# Nanobody design against a cyanobacterial HTH-domain transcription regulator

The target was a transcription regulator with an HTH domain from Cyanophyceae, possibly represented here by a single domain.

Target sequence: MTLTFNPEKYKELLTAYLPKIIKTEAENEEALAIVEDLMHRERSPEEDELYQLLITLIEKFEQEYYQINQQNNPQSMLLFLLDDSGKNKVDLQVFLGSESLVDNILNGKQKINIELSQKLGEFFNVEASLFHE

Starting nanobody, numbered sequentially: QVQLVESGGGLVQAGGSLRLSCAASGRGFFILAMGWFRQAPGKERDIVAAIYLLLGETYYADSVKGRFTISRDNAKNTVYLQMNSLKPEDTAVYYCNARSLDKDTGRIETSWGQGTQVTVSS

Modelled complex:
């Protein structure tokens, strides 16, 4: 059985979902919620078109993410700031209150979450966003 | 939570080949993209190659184009980096990276492996 593409159904889908260029993690997560729902079911031709549009937009964002993280690796930024500031690992251990936490951050075993990025920003007197992944 | 395990590193003579593997494991995840990064002593961690699993597109850094190939197996949770015509400049710790959707929370997570050493002797 061949289903034909119905432009009025596609218009309704576009109006309901309002797909757009993805500029943030949150917008990417919203698009992914729609994609996950669509990928797990049999799609009409119109739903398949929306699915293909959304995964194209998501993949564009993911490609830019890797380019950005190549330039803004938070562990590399931390190592740079330690060297540039003249502060050492012990100073950071005292500030954070944990030798193992500092070791895990520097070795890449600990993710730099929002709370940690704020503390590192305070320690180095820089924007916390320099440590955001 | 996604766990990444790299394998396949080692010592090889210039001009030789290695194949790196990265296996992702965990529960309730959908993998969006996987990539290989490398970090040589005293240098920043740089992207080497990536594969985007929704459309299957690939990316390669200019320094490895034509020599390295990233691929996935049919299970989609393991990626490989075939490294041919290796040069001493390729010596680094190679890290696997993955971006995944946690199906329970709807959040995207970034995960790193522990790294595998690749040493290319001249």
């Amino acid at each position: 059985m061949t289903l034909t593409f119905n432009p009025e159904k596609y218009k309704e889908l576009l109006t309901a979902y309002l797909p757009k260029i993805i500029k943030t993690e949150a917008e990417n997560e919203e698009a992914l919620a729609i994609v996950e729902d669509l990928m797990h079911r049999e799609r009409s031709p119109e739903e398949d078109e929306l699915y293909q549009l959304l995964i194209t937009l998501i993949e564009k964002f993911e490609q830019e993410y890797y380019q950005i993280n190549q330039q803004n690796n938070p562990q590399s930024m931390l190592l740079f700031l330690l060297d540039d500031s003249g502060k050492n690992k012990v100073d950071l251990q005292v500030f954070l209150g944990s030798e193992s936490l500092v070791d895990n951050i520097l070795n890449g075993k600990q993710k730099i979450n929002i709370e940690l990025s704020q503390k590192l920003g305070e320690f180095f007197n820089v924007e916390a966003s320099l440590f955001h992944e | 939570q996604v766990q990444l395990v790299e394998s396949g590193g080692g010592l090889v003579q210039a001009g030789g080949s290695l194949r790196l593997s990265c296996a992702a494991s965990g529960r309730g995840f959908f993998i969006l993209a996987m990539g290989w990064f490398r970090q040589a002593p005293g240098k920043e961690r740089d992207i080497v190659a990536a594969i985007y699993l929704l459309l299957g597109e690939t990316y390669y850094a200019d320094s490895v184009k034509g020599r390295f190939t990233i691929s996935r197996d049919n299970a989609k949770n393991t990626v490989y980096l075939q490294m041919n015509s290796l040069k001493p400049e390729d010596t680094a710790v190679y890290y696997c990276n993955a971006r995944s959707l946690d199906k329970d929370t709807g959040r995207i997570e970034t995960s790193w492996g522990q790294g595998t050493q690749v040493t290319v002797s001249s």

All structures and changes in binding were computed, not measured.

## CDR3 and the target's helical face

In the first trial, Leu101→Tyr was predicted to strengthen binding. The CDR3 leucine had rested against the target's Leu32; tyrosine kept that contact and also reached the target's Glu36, as did the binder's Phe30. The larger ring probably covered more of the helix, although a hydrogen bond to the target's Gln63 was lost elsewhere. This became the best design so far.

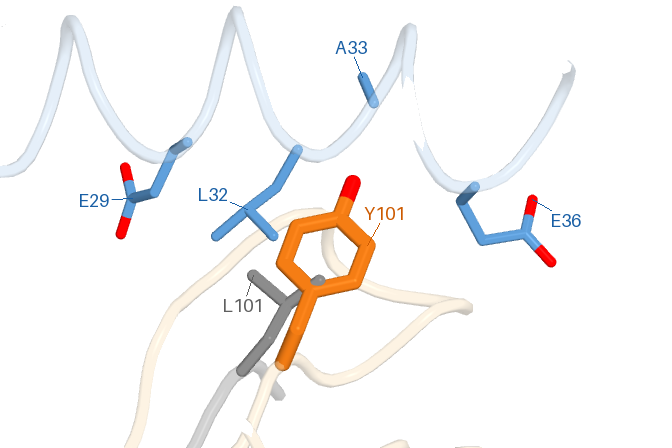
Leu101→Tyr beside the target's Glu29, Leu32, Ala33 and Glu36, with the old side chain gray, the new one orange and target residues blue. Dashes in these pictures mark polar contacts in a single prediction; only those that persist from model to model count as bonds in the text.

The Tyr59→Gly/Asn97→Gly/Arg107→Pro mutant was expected to bind less avidly than the best design so far. In CDR3, Asn97 had packed against and hydrogen-bonded to the target's Tyr66, and Arg107 had formed a salt bridge with the target's Glu29. These interactions disappeared and the pose shifted, leaving the glycines only grazing other sites. Tyr59 in CDR2 had made no steady contact, so the CDR3 losses seemed the likelier cause. None of the replacements was kept.

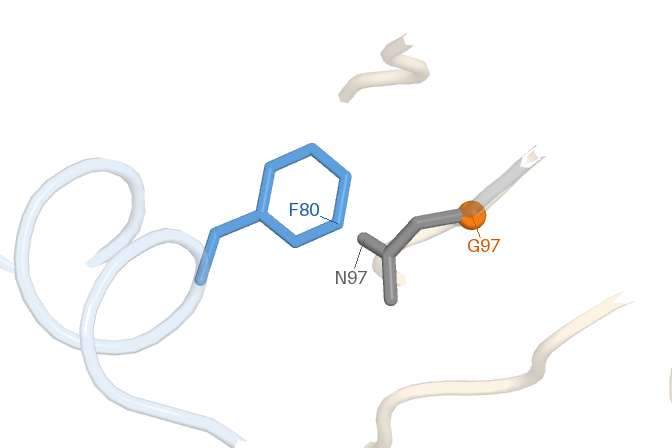
Asn97→Gly near the target's Phe80, with the old binder laid onto the new pose.

The Ile108→Val/Thr110→Asn variant's modelled grip was tighter than before. The smaller valine gave up the target's Asn28 and Leu32 but still touched Glu25 and Glu29, keeping its backbone hydrogen bond to the latter. Further along CDR3, threonine had only brushed the target's Tyr65, whereas the longer asparagine packed against it and formed a hydrogen bond, as the binder's Arg99 lost its own bond to that residue. Asparagine's reach may have helped, but neither replacement was tested alone. Both were carried forward.

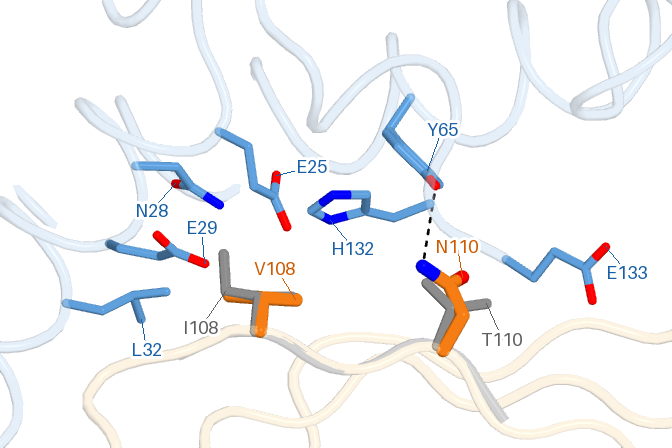
Ile108→Val/Thr110→Asn with the target's Glu25, Asn28, Glu29, Leu32 and Tyr65, the old binder laid onto the new pose.

## CDR1, CDR2 and the target's Met39 and Glu59

Phe30→Ile made little difference to predicted binding. In CDR1, phenylalanine had lain against the target's Leu32, Glu36 and Met39, and isoleucine retained the latter two. A hydrophobic side chain apparently sufficed without an aromatic ring. Phe30 stayed.

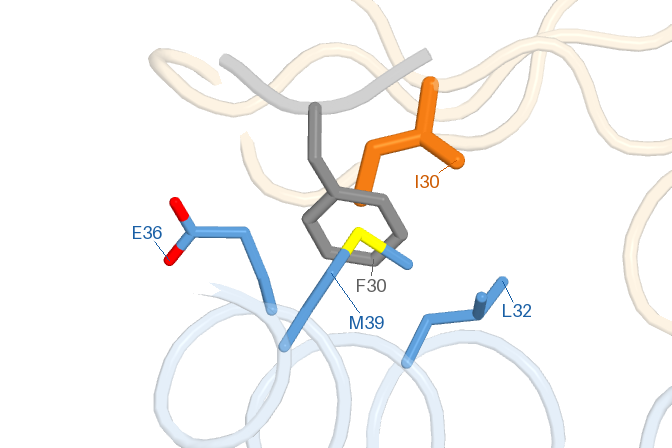
Phe30→Ile with the target's Leu32, Glu36 and Met39.

Tyr52→Asp greatly weakened computed binding. This CDR2 tyrosine had spanned the target's Glu59, Glu62, Gln63 and Tyr66. Aspartate reached only Glu59, bringing two negative charges together, and the binder's Leu54, Leu55 and Glu57 lost hydrogen bonds to the target. Lost packing and repulsion probably compounded each other, and the replacement was dropped.

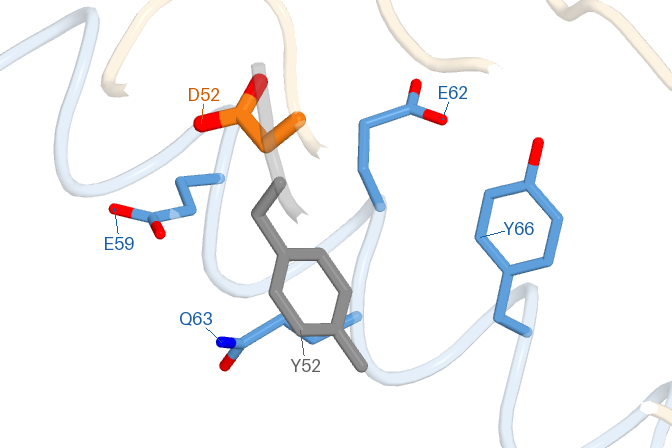
Tyr52→Asp with the target's Glu59, Glu62, Gln63 and Tyr66.

The Leu32→Ile/Glu57→Ser/Ser111→Arg mutant was predicted to bind more avidly than the best design so far. In CDR2, Glu57 had hydrogen-bonded to the target's Gln63 but sat near the like charge of its Glu59; neutral serine hydrogen-bonded to Glu59 instead. The binder's Ile32 in CDR1 kept leucine's contacts with the target's Leu32 and Glu62, and CDR3 position 111 made no steady contact before or after. Relief of repulsion was a plausible, though unisolated, explanation, even with two backbone hydrogen bonds to Glu59 lost. All three replacements were adopted.

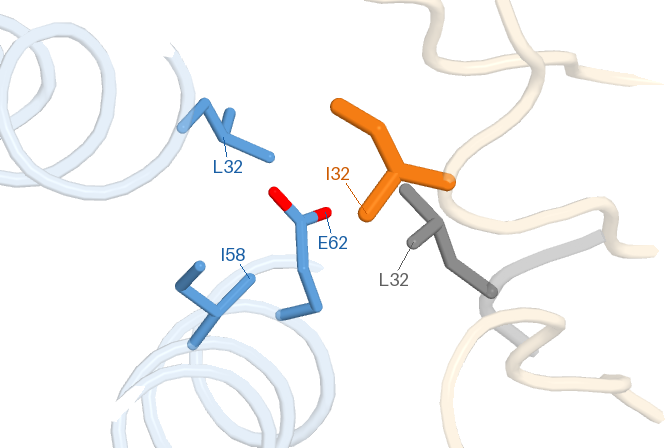
Leu32→Ile in the binder, with the target's Leu32, Ile58 and Glu62.

The Phe30→Pro/Ser57→Lys/Arg111→Asn variant's predicted grip was far looser than before. Proline retained only the target's Met39 from phenylalanine's patch. Lysine lay against the target's Glu59 without serine's hydrogen bond or a salt bridge, while position 111 remained out of steady contact. The pose shifted, possibly because proline constrained CDR1, but the causes could not be separated. The variant was set aside.

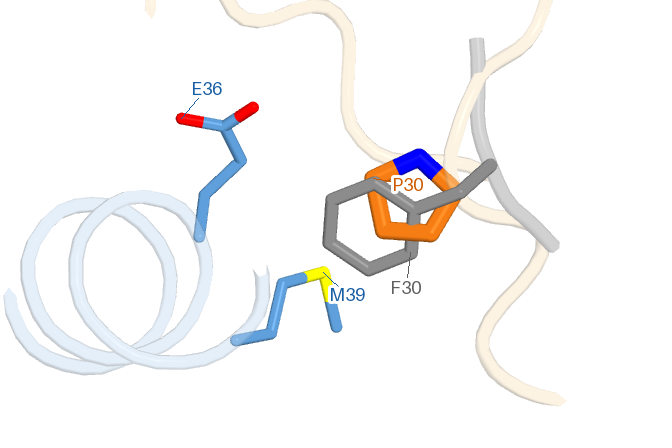
Phe30→Pro with the target's Glu36 and Met39, the old binder laid onto the new pose.

Tyr52→Asn/Lys103→Arg impaired modelled binding. Arginine in CDR3 added a salt bridge to the target's Glu36, which lysine had simply rested against. Asparagine, however, kept only the target's Glu59 among the tyrosine's partners, and the shifted pose lost backbone hydrogen bonds to the target's Tyr66. Because asparagine is neutral, this suggested that position 52 needed bulk as well as freedom from negative charge. Neither replacement was retained.

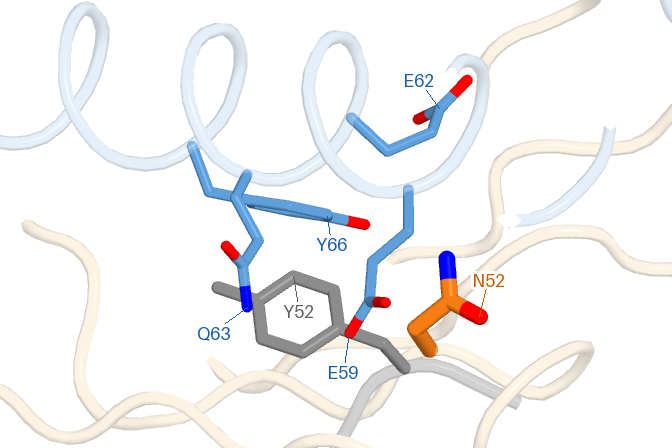
Tyr52→Asn with the target's Glu59, Glu62, Gln63 and Tyr66.

Leu54→Glu weakened predicted binding. The CDR2 leucine had nestled against the target's Ile55 and Ile58, whereas glutamate touched Tyr51 and Ile55. The binder's Asn97 and Asn110 also lost some of their contacts. A carboxylate was probably a poor match for this hydrophobic patch, and leucine remained.

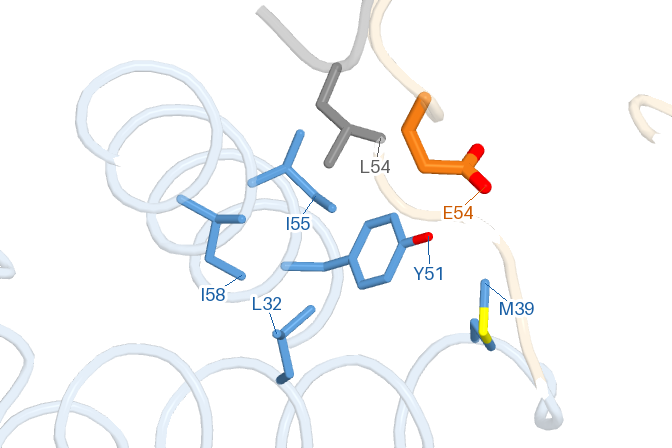
Leu54→Glu with the target's Tyr51, Ile55 and Ile58.

## The loops around the target's Glu29 and Tyr66

The Gly35→Asp/Leu55→Phe/Arg107→Lys mutant was expected to bind far less avidly than the best design so far, and no reliable pose emerged. Previously, the backbone of Gly35 in CDR1 had hydrogen-bonded to the target's Tyr66, Leu55 in CDR2 had touched the target's Ile55 and Glu59, and Arg107 had rested on its Glu29. Aspartate might have crowded Tyr66, but the new contacts were too uncertain to tell. The variant was not kept.

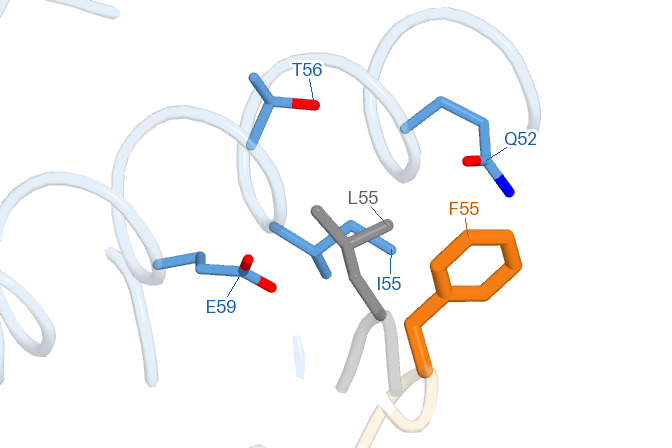
Leu55→Phe with the target's Gln52, Ile55, Thr56 and Glu59, the variant laid onto the earlier design's pose.

The Tyr59→Asn/Arg107→Lys variant's computed grip was about the same as before. Lysine preserved arginine's positive charge and its contact with the target's Glu29. In a shifted pose, asparagine met the target's Ile68 where tyrosine had lacked a steady partner, while the binder's Ala33 slipped off the target's Tyr66. Lys107 thus seemed unlikely to explain the preceding result by itself. The best design so far was unchanged.

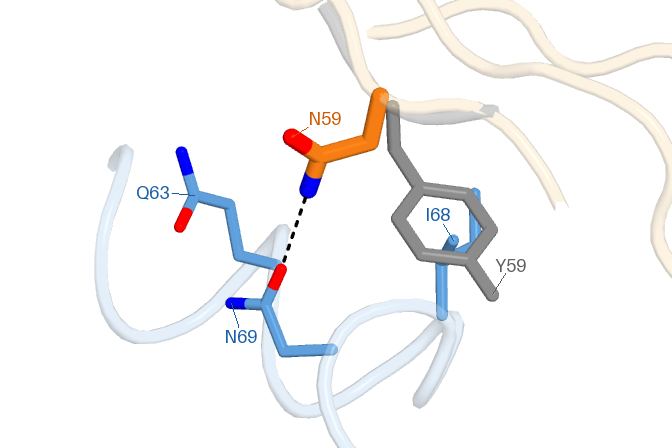
Tyr59→Asn with the target's Gln63, Ile68 and Asn69, the old binder laid onto the new pose.

Val108→Tyr sharply impaired predicted binding. Tyrosine kept valine's contacts with the target's Glu25 and Glu29, including the backbone hydrogen bond, and added the target's Leu32. However, the binder's Arg99 lost its salt bridge to Glu25. The ring may have crowded a site that accommodated valine and isoleucine, although the contacts did not fully explain so large a drop. Valine stayed.

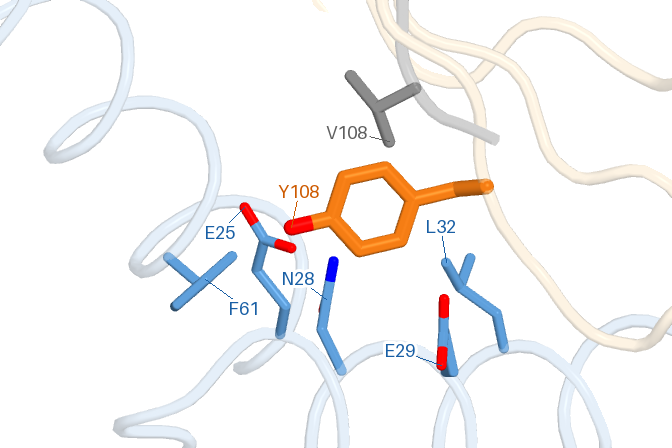
Val108→Tyr with the target's Glu25, Asn28, Glu29, Leu32 and Phe61.

Tyr52→Phe left modelled binding essentially unchanged. Phenylalanine still covered the target's Glu59, Glu62, Gln63 and Tyr66, and reached its Ile68 as the pose shifted. The ring therefore appeared to matter more than the hydroxyl. Tyrosine was retained.

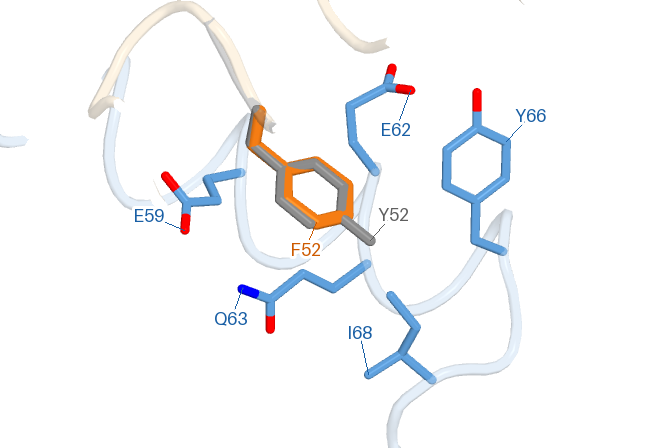
Tyr52→Phe with the target's Glu59, Glu62, Gln63, Tyr66 and Ile68, the old binder laid onto the new pose.

The Gly35→Glu/Arg111→Ala mutant was predicted to bind much less avidly than the best design so far. Glutamate only skimmed the target's Tyr66, losing glycine's backbone hydrogen bond. The binder's Asn97 also lost its packing and backbone bond to Tyr66, and Asn110 lost its hydrogen bond to the target's Tyr65. Position 111 had no steady partner in either form, so a bulky, charged residue at 35 was the likelier cause. Both replacements were discarded.

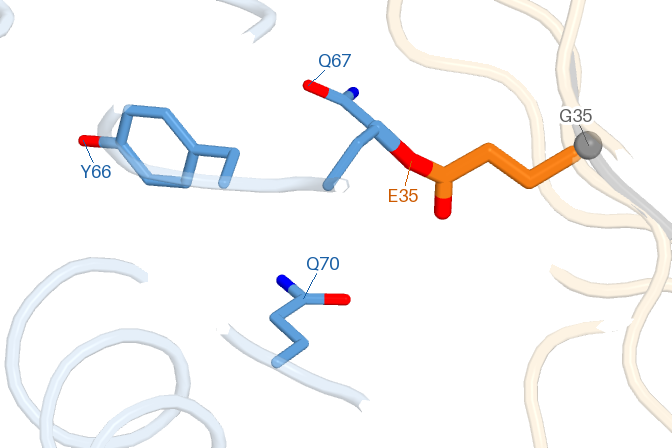
Gly35→Glu with the target's Tyr66, Gln67 and Gln70, the old binder laid onto the new pose.

The Asn97→Tyr/Val108→Asp/Asn110→Met variant's expected grip was far looser than before. The asparagines had hydrogen-bonded to the target's Tyr66 and Tyr65, respectively, but neither larger substitute made steady contact in the shifted pose. Aspartate gained a hydrogen bond to the target's Asn28 while approaching the like charge of its Glu62. Any of these replacements could have contributed, and none was carried forward.

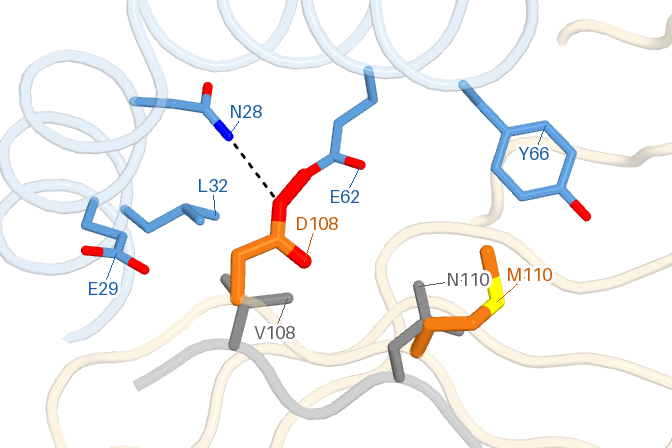
Val108→Asp/Asn110→Met with the target's Asn28, Glu29, Leu32, Glu62 and Tyr66, the old binder laid onto the new pose.

Tyr52→Ile impaired computed binding. Isoleucine still touched the target's Glu59, Glu62 and Tyr66 but missed Gln63. The pose shifted, and the binder's Gly35 and Asn97 lost their backbone hydrogen bonds to Tyr66. Hydrophobicity alone apparently could not substitute for a broad, flat ring, so tyrosine remained.

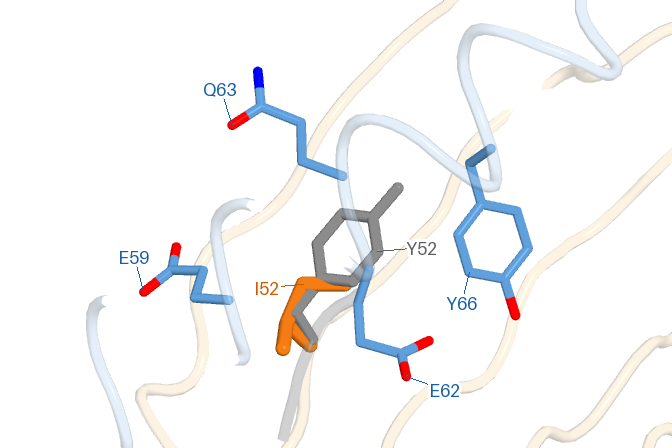
Tyr52→Ile with the target's Glu59, Glu62, Gln63 and Tyr66.

## What the target wants from a binder

The best design overall came from the sixth trial and carried Leu32→Ile/Glu57→Ser/Leu101→Tyr/Ile108→Val/Thr110→Asn/Ser111→Arg. It was predicted to bind far better than the starting nanobody, with a confidently modelled interface.

Its sequence: QVQLVESGGGLVQAGGSLRLSCAASGRGFFIIAMGWFRQAPGKERDIVAAIYLLLGSTYYADSVKGRFTISRDNAKNTVYLQMNSLKPEDTAVYYCNARSYDKDTGRVENRWGQGTQVTVSS

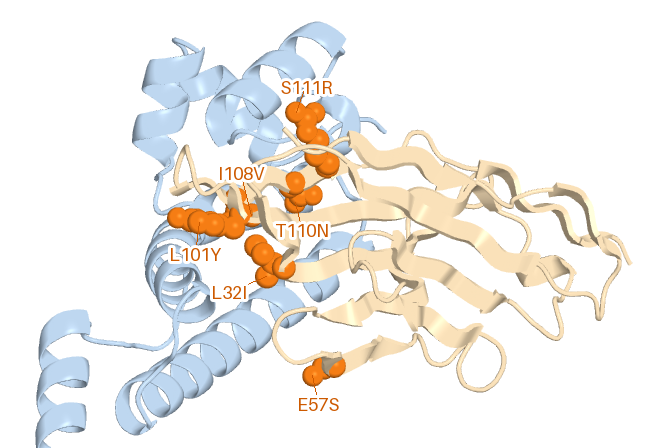
The whole final complex, with the target pale blue, the binder pale orange and side chains that differ from the start shown as orange spheres.

The predictions favored enclosing the target's Tyr66 with the binder's Ala33, Phe37, Ile47, Ala50 and an aromatic ring at 52, either tyrosine or phenylalanine. The binder's Gly35 and Asn97 supplied hydrogen bonds there, and Asn110 supplied one to the target's Tyr65. Small or polar residues seemed to suit those three positions, although they were only varied alongside other replacements.

Along the target's helices, the predictions favored leucine at binder position 54 against Ile55 and Ile58, phenylalanine or isoleucine at 30 against Met39, and tyrosine at 101 over Leu32 and Glu36. The best design also placed neutral Ser57 beside the target's Glu59, compact Val108 against its Glu29, and Arg99 in salt bridges with its Glu25 and Glu62.

The predictions argued against acidic residues at binder positions 52 and 54, and less directly at 35, 57 and 108. They also disfavored removing the ring at 52 or introducing tyrosine at 108. On this acidic surface, an added contact or salt bridge was not enough when the existing interactions around the target's Tyr66 or Glu25 were disturbed.